# Substitutions at a Nanobody Interface with a Flavodoxin-Like Domain

The target was a flavodoxin-like domain-containing protein from a Bacillota bacterium; the sequence shown may be one domain of it. Such folds typically place helices around a central parallel sheet.

Target sequence: MRALILYSSTGKLDELVKGLESGLRSVGYDVQLMEAAAALSTPAVSAGRYDLICVGSPAEGLFGGSIAADVNAAIKHFSRLQGRPCAAFVKARLIGSSRSLRTLMEAMESQGAWVQDFAAVGTPADAYRLGRRLQSVQQL

The binder was a nanobody, a single antibody domain that usually meets its target through three loops, CDR1 to CDR3.

Starting binder sequence: QVQLVESGGGLVQPRGSLRLSCAASGFISDIGLMSWYRQAPGKEREMVSTILILLGQTNYSDSVKGRFTISRDNAKNTVYLHMNSLKPEDTAVYYCNAKTLRGNPWGQGTQVTVSS

Residues are numbered sequentially along each chain. All structures and outcomes here were computed, not measured, so whether any design really binds is unknown.

The site combined helix residues (Arg102, Met105, Glu106, Glu109, Arg133), strand residues (Asp117, Phe118) and a loop containing Trp114 and Gln116. In the starting model, binder CDR2 leucines lay against the helices, binder Thr50 and Asn59 met target Trp114, and binder Lys99 in CDR3 faced target Asp117. Each design below was compared with the best design so far.

## p.Gln57Arg in CDR2

Predicted affinity class for p.Gln57Arg: improved. It became the best design so far. Binder Gln57 had only grazed target Glu109. Arg57 packed against Glu109, formed a salt bridge with it and hydrogen-bonded to its backbone. The gain probably reflects opposite charges meeting.

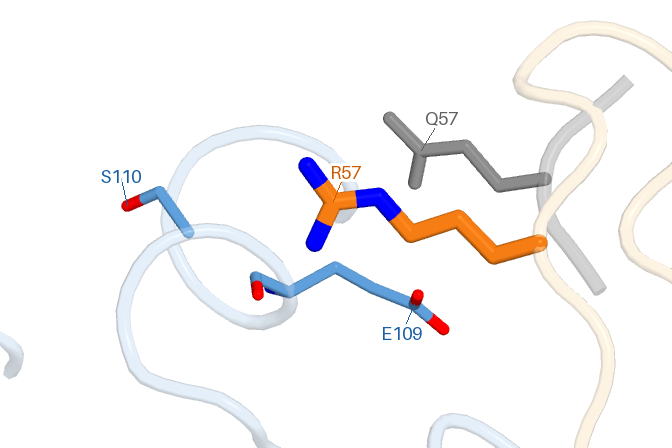
Close-up of p.Gln57Arg near target Glu109 and Ser110, with the old side chain gray, the new one orange and target residues blue. These views use one predicted model apiece and draw its polar contacts as dashes; some don't hold up in repeat predictions, and the text doesn't count them.

## p.Asn104Asp in CDR3

The p.Asn104Asp variant's engagement with the target likely fades, and by a large margin, so the Arg57 design stayed the best so far. Binder Asn104 had lightly touched target Arg133; with Asp104, the model gave no reliable placement. An acid near an arginine might be expected to help, so the contacts leave this result unexplained.

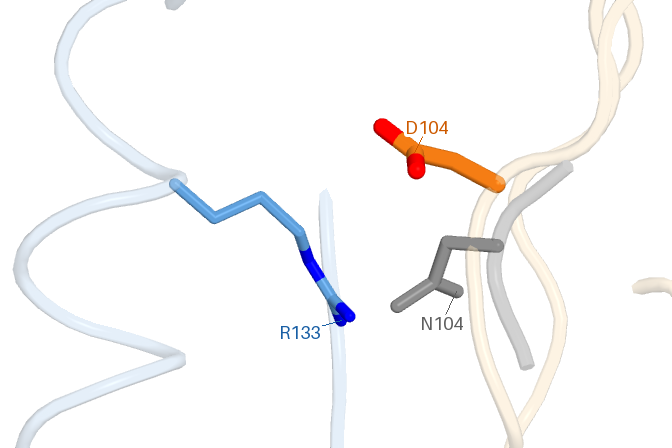
Close-up of p.Asn104Asp near target Arg133.

## p.Lys99Leu in CDR3

With p.Lys99Leu introduced, the predicted verdict for binding was impairment, and the best design so far was kept. Binder Lys99 had packed on target Asp117 and Phe118. No dependable pose emerged for Leu99. Leucine can still cover Phe118, but it has no charge to offer Asp117, which may explain the loss.

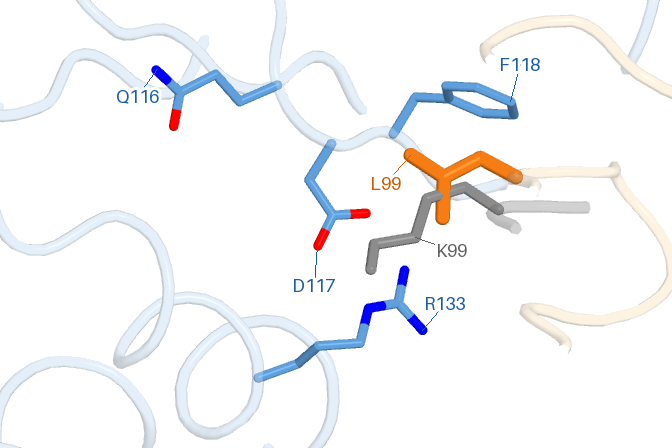
Close-up of p.Lys99Leu near target Gln116, Asp117, Phe118 and Arg133.

## p.Asn59Gln in CDR2

The p.Asn59Gln variant was predicted to be a weaker binder than the best design so far, which remained in place. Gln59 still packed on target Trp114, as Asn59 had. Around it, however, binder Thr50 lost its hydrogen bond to Trp114, Met47 left Gln116 and Ser61 left Gln138, while Leu55 gained Glu109. The longer side chain may have disturbed its neighbors.

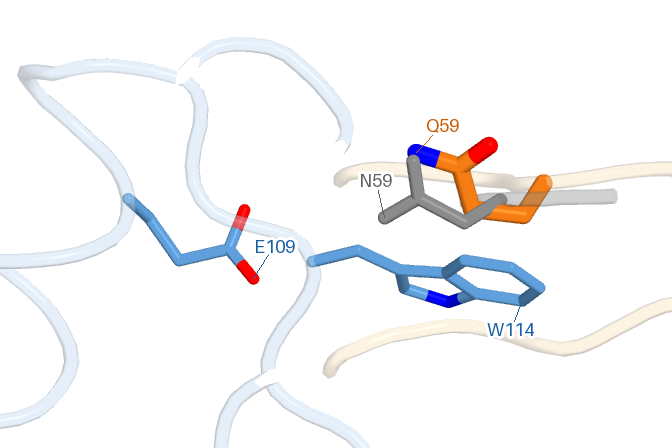
Close-up of p.Asn59Gln near target Glu109 and Trp114.

## p.Leu54Phe in CDR2

The predicted binding call for p.Leu54Phe against the target was a large gain, and this design became the best so far. Binder Leu54 had packed on target Arg102; Phe54 covered both Arg102 and Met105, although binder Leu33 lost its contact with Phe118. The larger aromatic ring probably buried more of the helix surface.

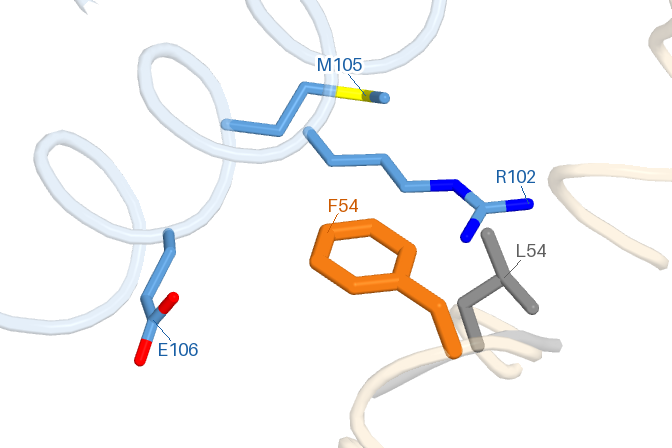
Close-up of p.Leu54Phe near target Arg102, Met105 and Glu106.

## p.Gly32Tyr in CDR1

Predicted affinity class for p.Gly32Tyr: severely compromised. The Phe54 design was retained. Binder Gly32 had sat at the edge of target Phe118, making slight contact. The Tyr32 model offered no trustworthy pose. Glycine has no side chain, so a bulky tyrosine may simply have lacked room.

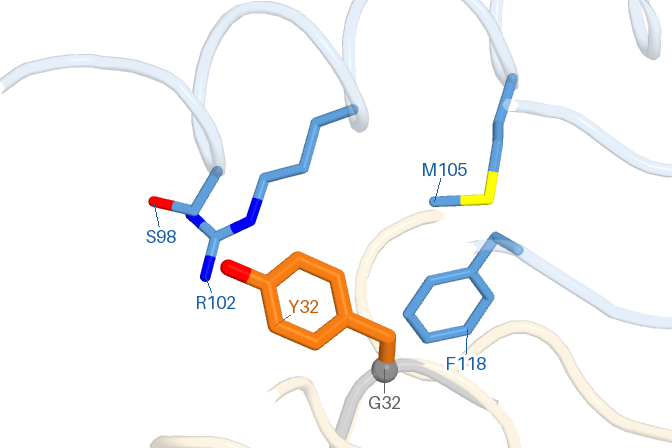
Close-up of p.Gly32Tyr near target Ser98, Arg102, Met105 and Phe118.

## p.Leu52Met in CDR2

The p.Leu52Met variant's engagement with the target likely fades strongly, and the best design so far was unchanged. Met52 packed on target Met105 and Glu109 just as Leu52 had. The recorded difference lay elsewhere: binder Lys99 lost its salt bridge with Asp117. These contacts do not clearly account for so large a drop.

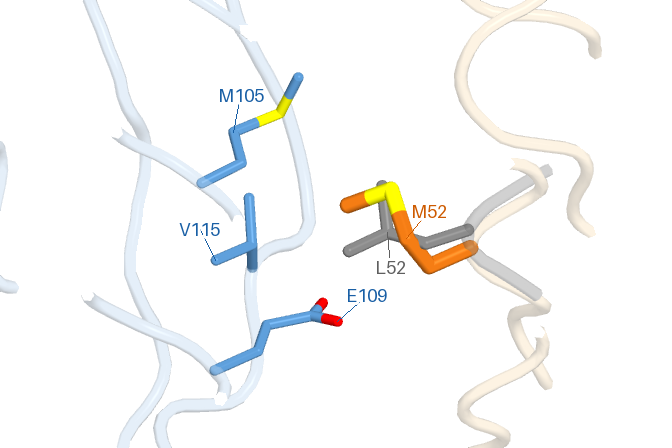
Close-up of p.Leu52Met near target Met105, Glu109 and Val115.

## p.Thr50Leu in CDR2

With p.Thr50Leu introduced, the predicted verdict was a large impairment, and the best design so far was kept. Binder Thr50 had both packed on target Trp114 and hydrogen-bonded to it. Leu50 yielded no reliable placement. Its side chain cannot hydrogen-bond, so losing that polar contact is a plausible cause.

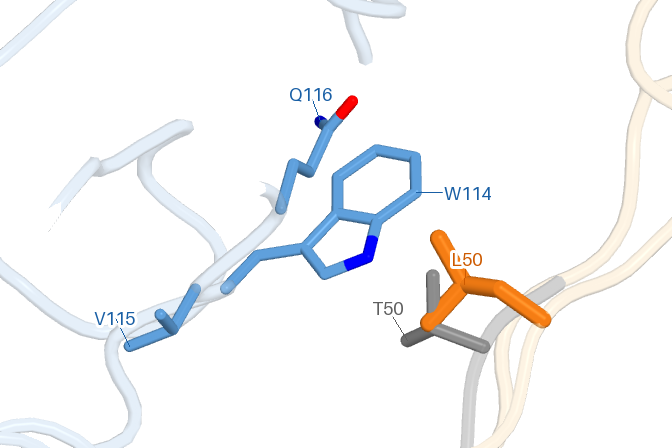
Close-up of p.Thr50Leu near target Trp114, Val115 and Gln116.

## p.Asn59Tyr in CDR2

The p.Asn59Tyr variant was predicted to be a much weaker binder than the best design so far, which stood. Asn59 had hydrogen-bonded to target Glu109 and packed on Trp114. Tyr59 kept Trp114 and hydrogen-bonded to the backbones of Gly112 and Ala113, but the whole pose shifted. Binder Thr50 lost Trp114 entirely and Met47 lost Gln116, despite a new Met47 contact with Gln138 and a hydrogen bond from the Leu55 backbone to Glu109. The bulk of tyrosine may have forced the shift.

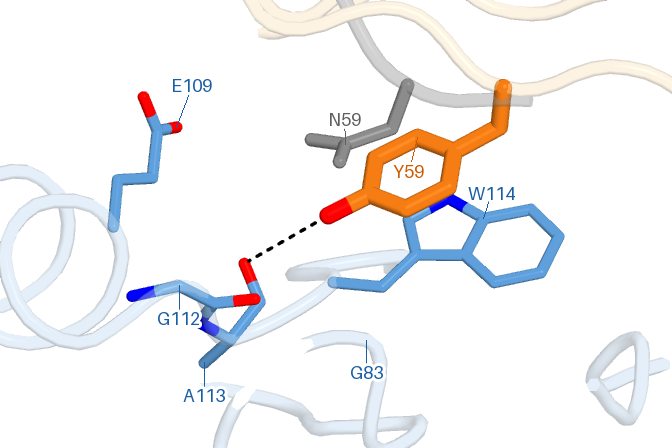
Close-up of p.Asn59Tyr near target Gly83, Glu109, Gly112, Ala113 and Trp114.

## p.Leu55Phe in CDR2

The predicted binding call for p.Leu55Phe was a large loss, leaving the best design so far as it was. Binder Leu55 had packed on target Glu106; Phe55 reached Arg102 as well. Meanwhile, neighboring Phe54 lost Met105. Two adjacent aromatic rings may have competed for space.

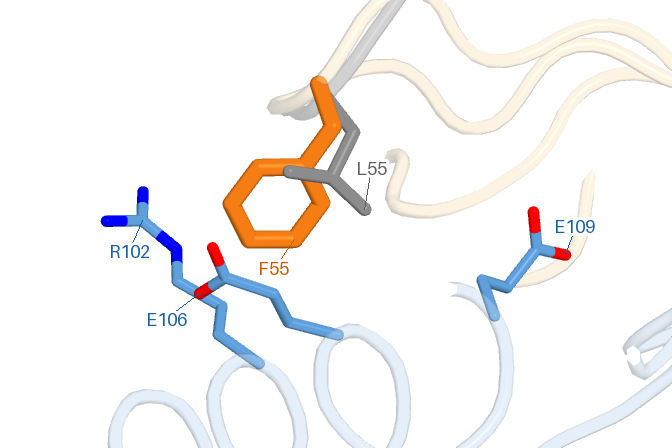
Close-up of p.Leu55Phe near target Arg102, Glu106 and Glu109.

## p.Thr100Leu in CDR3

Predicted affinity class for p.Thr100Leu: improved. This design became the best so far. Residue 100 itself changed little, grazing target Phe118 before and after. Binder Ile31, however, gained packing on Leu101, Arg102 and Met105, while binder Lys99 lost its salt bridge with Asp117 and binder Leu101 left Phe118. The added nonpolar contact by Ile31 may have outweighed those losses, though the effect was indirect.

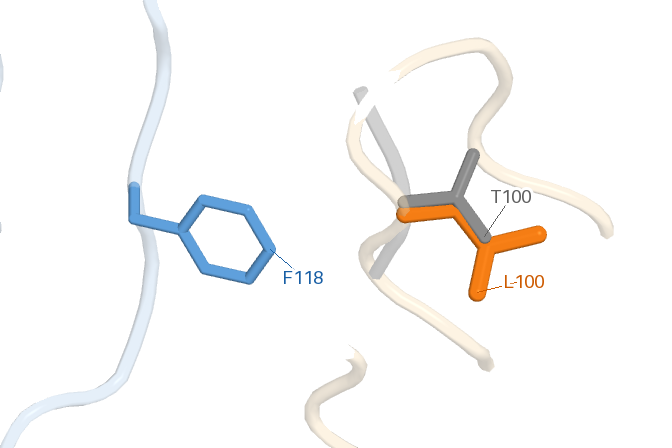
Close-up of p.Thr100Leu near target Phe118.

## p.Leu52Pro in CDR2

The p.Leu52Pro variant's engagement with the target likely fades, so the Leu100 design remained the best so far. Binder Leu52 had packed on target Met105; Pro52 only brushed Glu109. Binder Ile31 also lost Met105, Leu33 lost Val115 and Leu55 lost Glu109. Proline's smaller side chain probably covered less nonpolar surface.

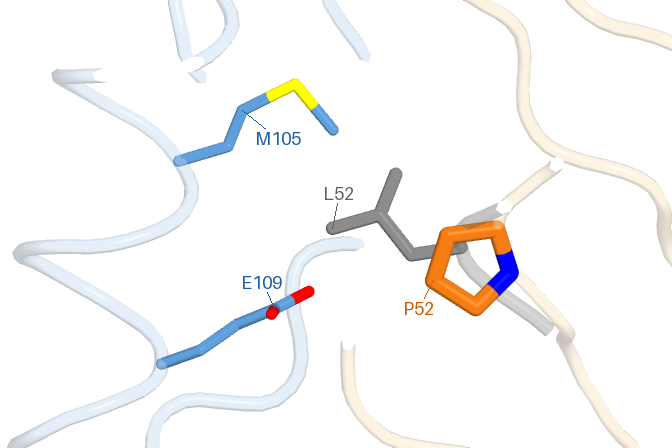
Close-up of p.Leu52Pro near target Met105 and Glu109.

## p.Leu33Pro in CDR1

With p.Leu33Pro introduced, the predicted verdict was a large impairment, and the best design so far was retained. Binder Leu33 had packed on target Val115, Gln116 and Phe118; Pro33 kept only Phe118. The pose shifted: Leu52 gained Trp114 and Phe54 gained Glu106 and Glu109, but Ile31 lost Leu101 and Phe118, and Met47 lost Gln116. Proline's smaller side chain may have filled this spot poorly.

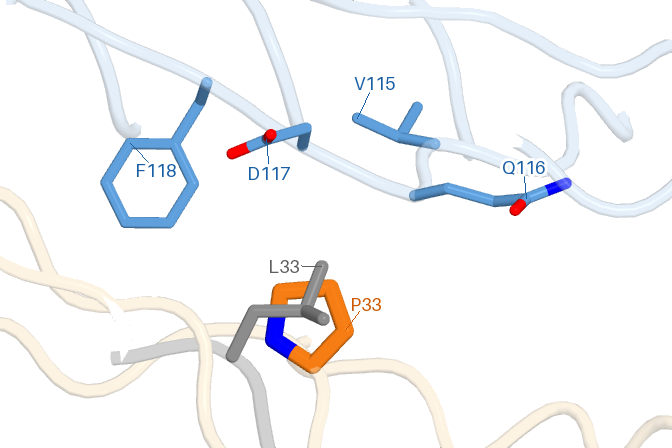
Close-up of p.Leu33Pro near target Val115, Gln116, Asp117 and Phe118.

## p.Asn59Trp in CDR2

The p.Asn59Trp variant was predicted to be a far weaker binder than the best design so far, which was kept. Trp59 packed on target Gly83 and Trp114 but lost the hydrogen bond Asn59 had made to Glu109. Binder Thr50 again lost its hydrogen bond to Trp114, Met47 left Gln116 and Leu33 left Val115, while Phe54 gained Glu106. Excess bulk is again a likely reason.

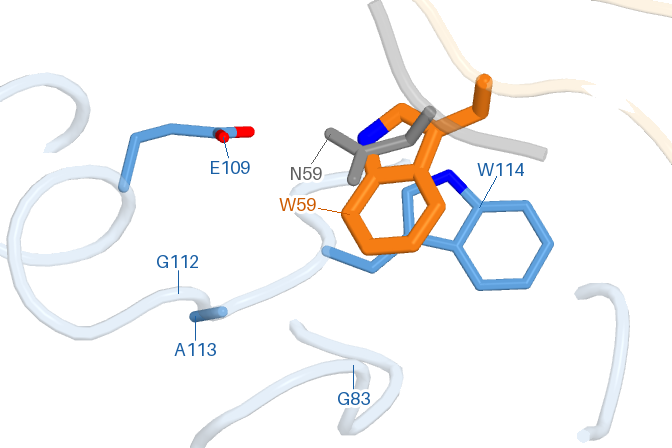
Close-up of p.Asn59Trp near target Gly83, Glu109, Gly112, Ala113 and Trp114.

## p.Leu55Phe with Leu100 present

The predicted binding call for p.Leu55Phe on this newer background was a loss, plain rather than large, and the best design so far stood. Binder Leu55 had packed on target Glu106 and Glu109; Phe55 exchanged Glu109 for Arg102. Phe54 again lost Met105, although binder Leu101 gained Ser98. Crowding beside Phe54 remains a reasonable inference.

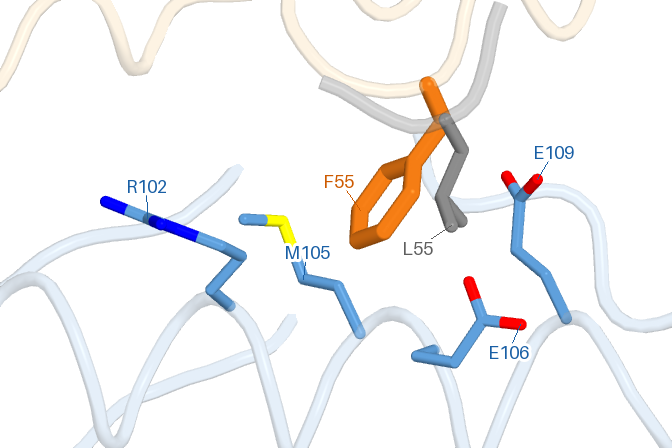
Close-up of p.Leu55Phe near target Arg102, Met105, Glu106 and Glu109.

## p.Asp30Gln in CDR1

Predicted affinity class for p.Asp30Gln: compromised. The Leu100 design was kept. Binder Asp30 had lightly touched target Arg102; Gln30 held no steady contact. Ile31 lost Leu101, Arg102 and Met105, even as Lys99 regained its salt bridge with Asp117 and binder Leu101 gained Ala120. Losing a negative charge near Arg102 may have contributed.

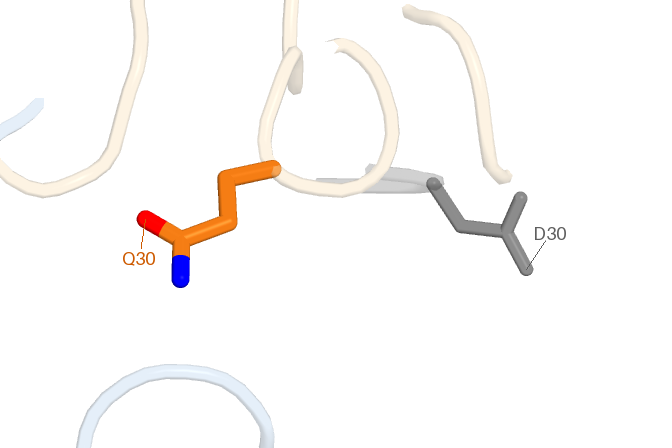
Close-up of p.Asp30Gln with the old binder laid onto the new pose; no target residue is close enough to be drawn.

## p.Ile31Gln in CDR1

The p.Ile31Gln variant's engagement with the target likely fades, and the best design so far was unchanged. Binder Ile31 had packed on target Leu101, Arg102, Met105 and Phe118. Gln31 hydrogen-bonded to Ser98 and Arg102 and packed on Ser98 and Phe118, but gave up Leu101 and Met105. A polar side chain probably suits this largely nonpolar patch less well.

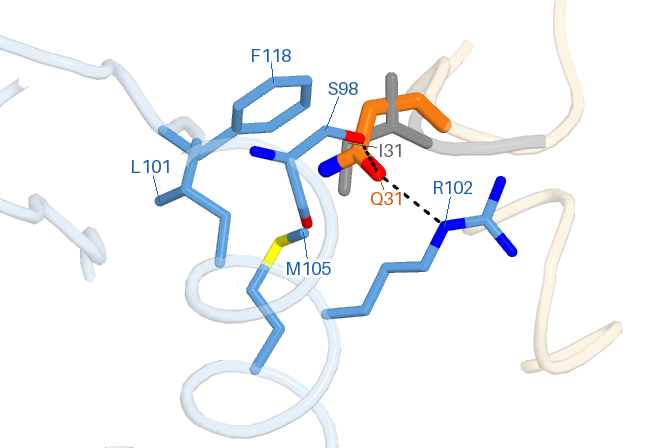
Close-up of p.Ile31Gln near target Ser98, Leu101, Arg102, Met105 and Phe118.

## The overall best design

The overall best design carried p.Gln57Arg, p.Leu54Phe and p.Thr100Leu, and was predicted to be far better than the start.

Final binder sequence: QVQLVESGGGLVQPRGSLRLSCAASGFISDIGLMSWYRQAPGKEREMVSTILIFLGRTNYSDSVKGRFTISRDNAKNTVYLHMNSLKPEDTAVYYCNAKLLRGNPWGQGTQVTVSS

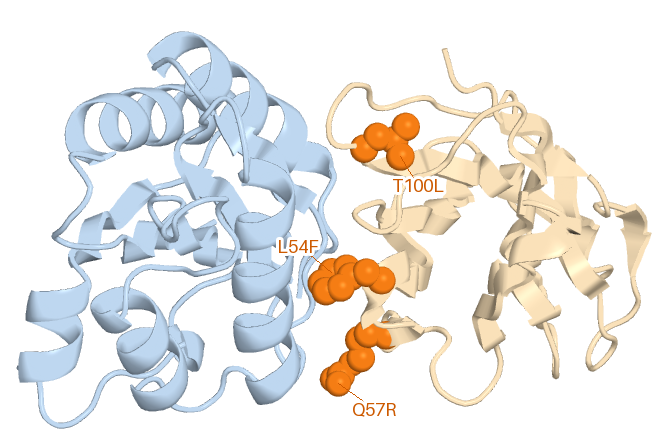
The whole final complex, with the target pale blue, the binder pale orange and the side chains that differ from the start shown as orange spheres.

## What this target wants from a binder

The predictions favor a nonpolar surface against the target's helix and neighboring strand: Ile31 and Leu33 in CDR1, with Leu52, Phe54 and Leu55 in CDR2. An aromatic ring suited position 54 but not position 55, so size must be matched to place. Proline did poorly at 33 and 52; even methionine did at 52, for reasons that remain unclear.

Near target Trp114, they favor compact polar residues: Thr50 and Asn59. Every larger replacement tried at 59 cost Thr50 its hydrogen bond to Trp114. Arginine at 57 suits acidic Glu109.

In CDR3, Lys99 seems worth keeping, but its modelled salt bridge with Asp117 did not track the outcomes consistently. Leu100 helped, apparently through its neighbors. Bulk at Gly32, a neutral residue at Asp30 and an acid at Asn104 are best avoided, the last without a clear explanation.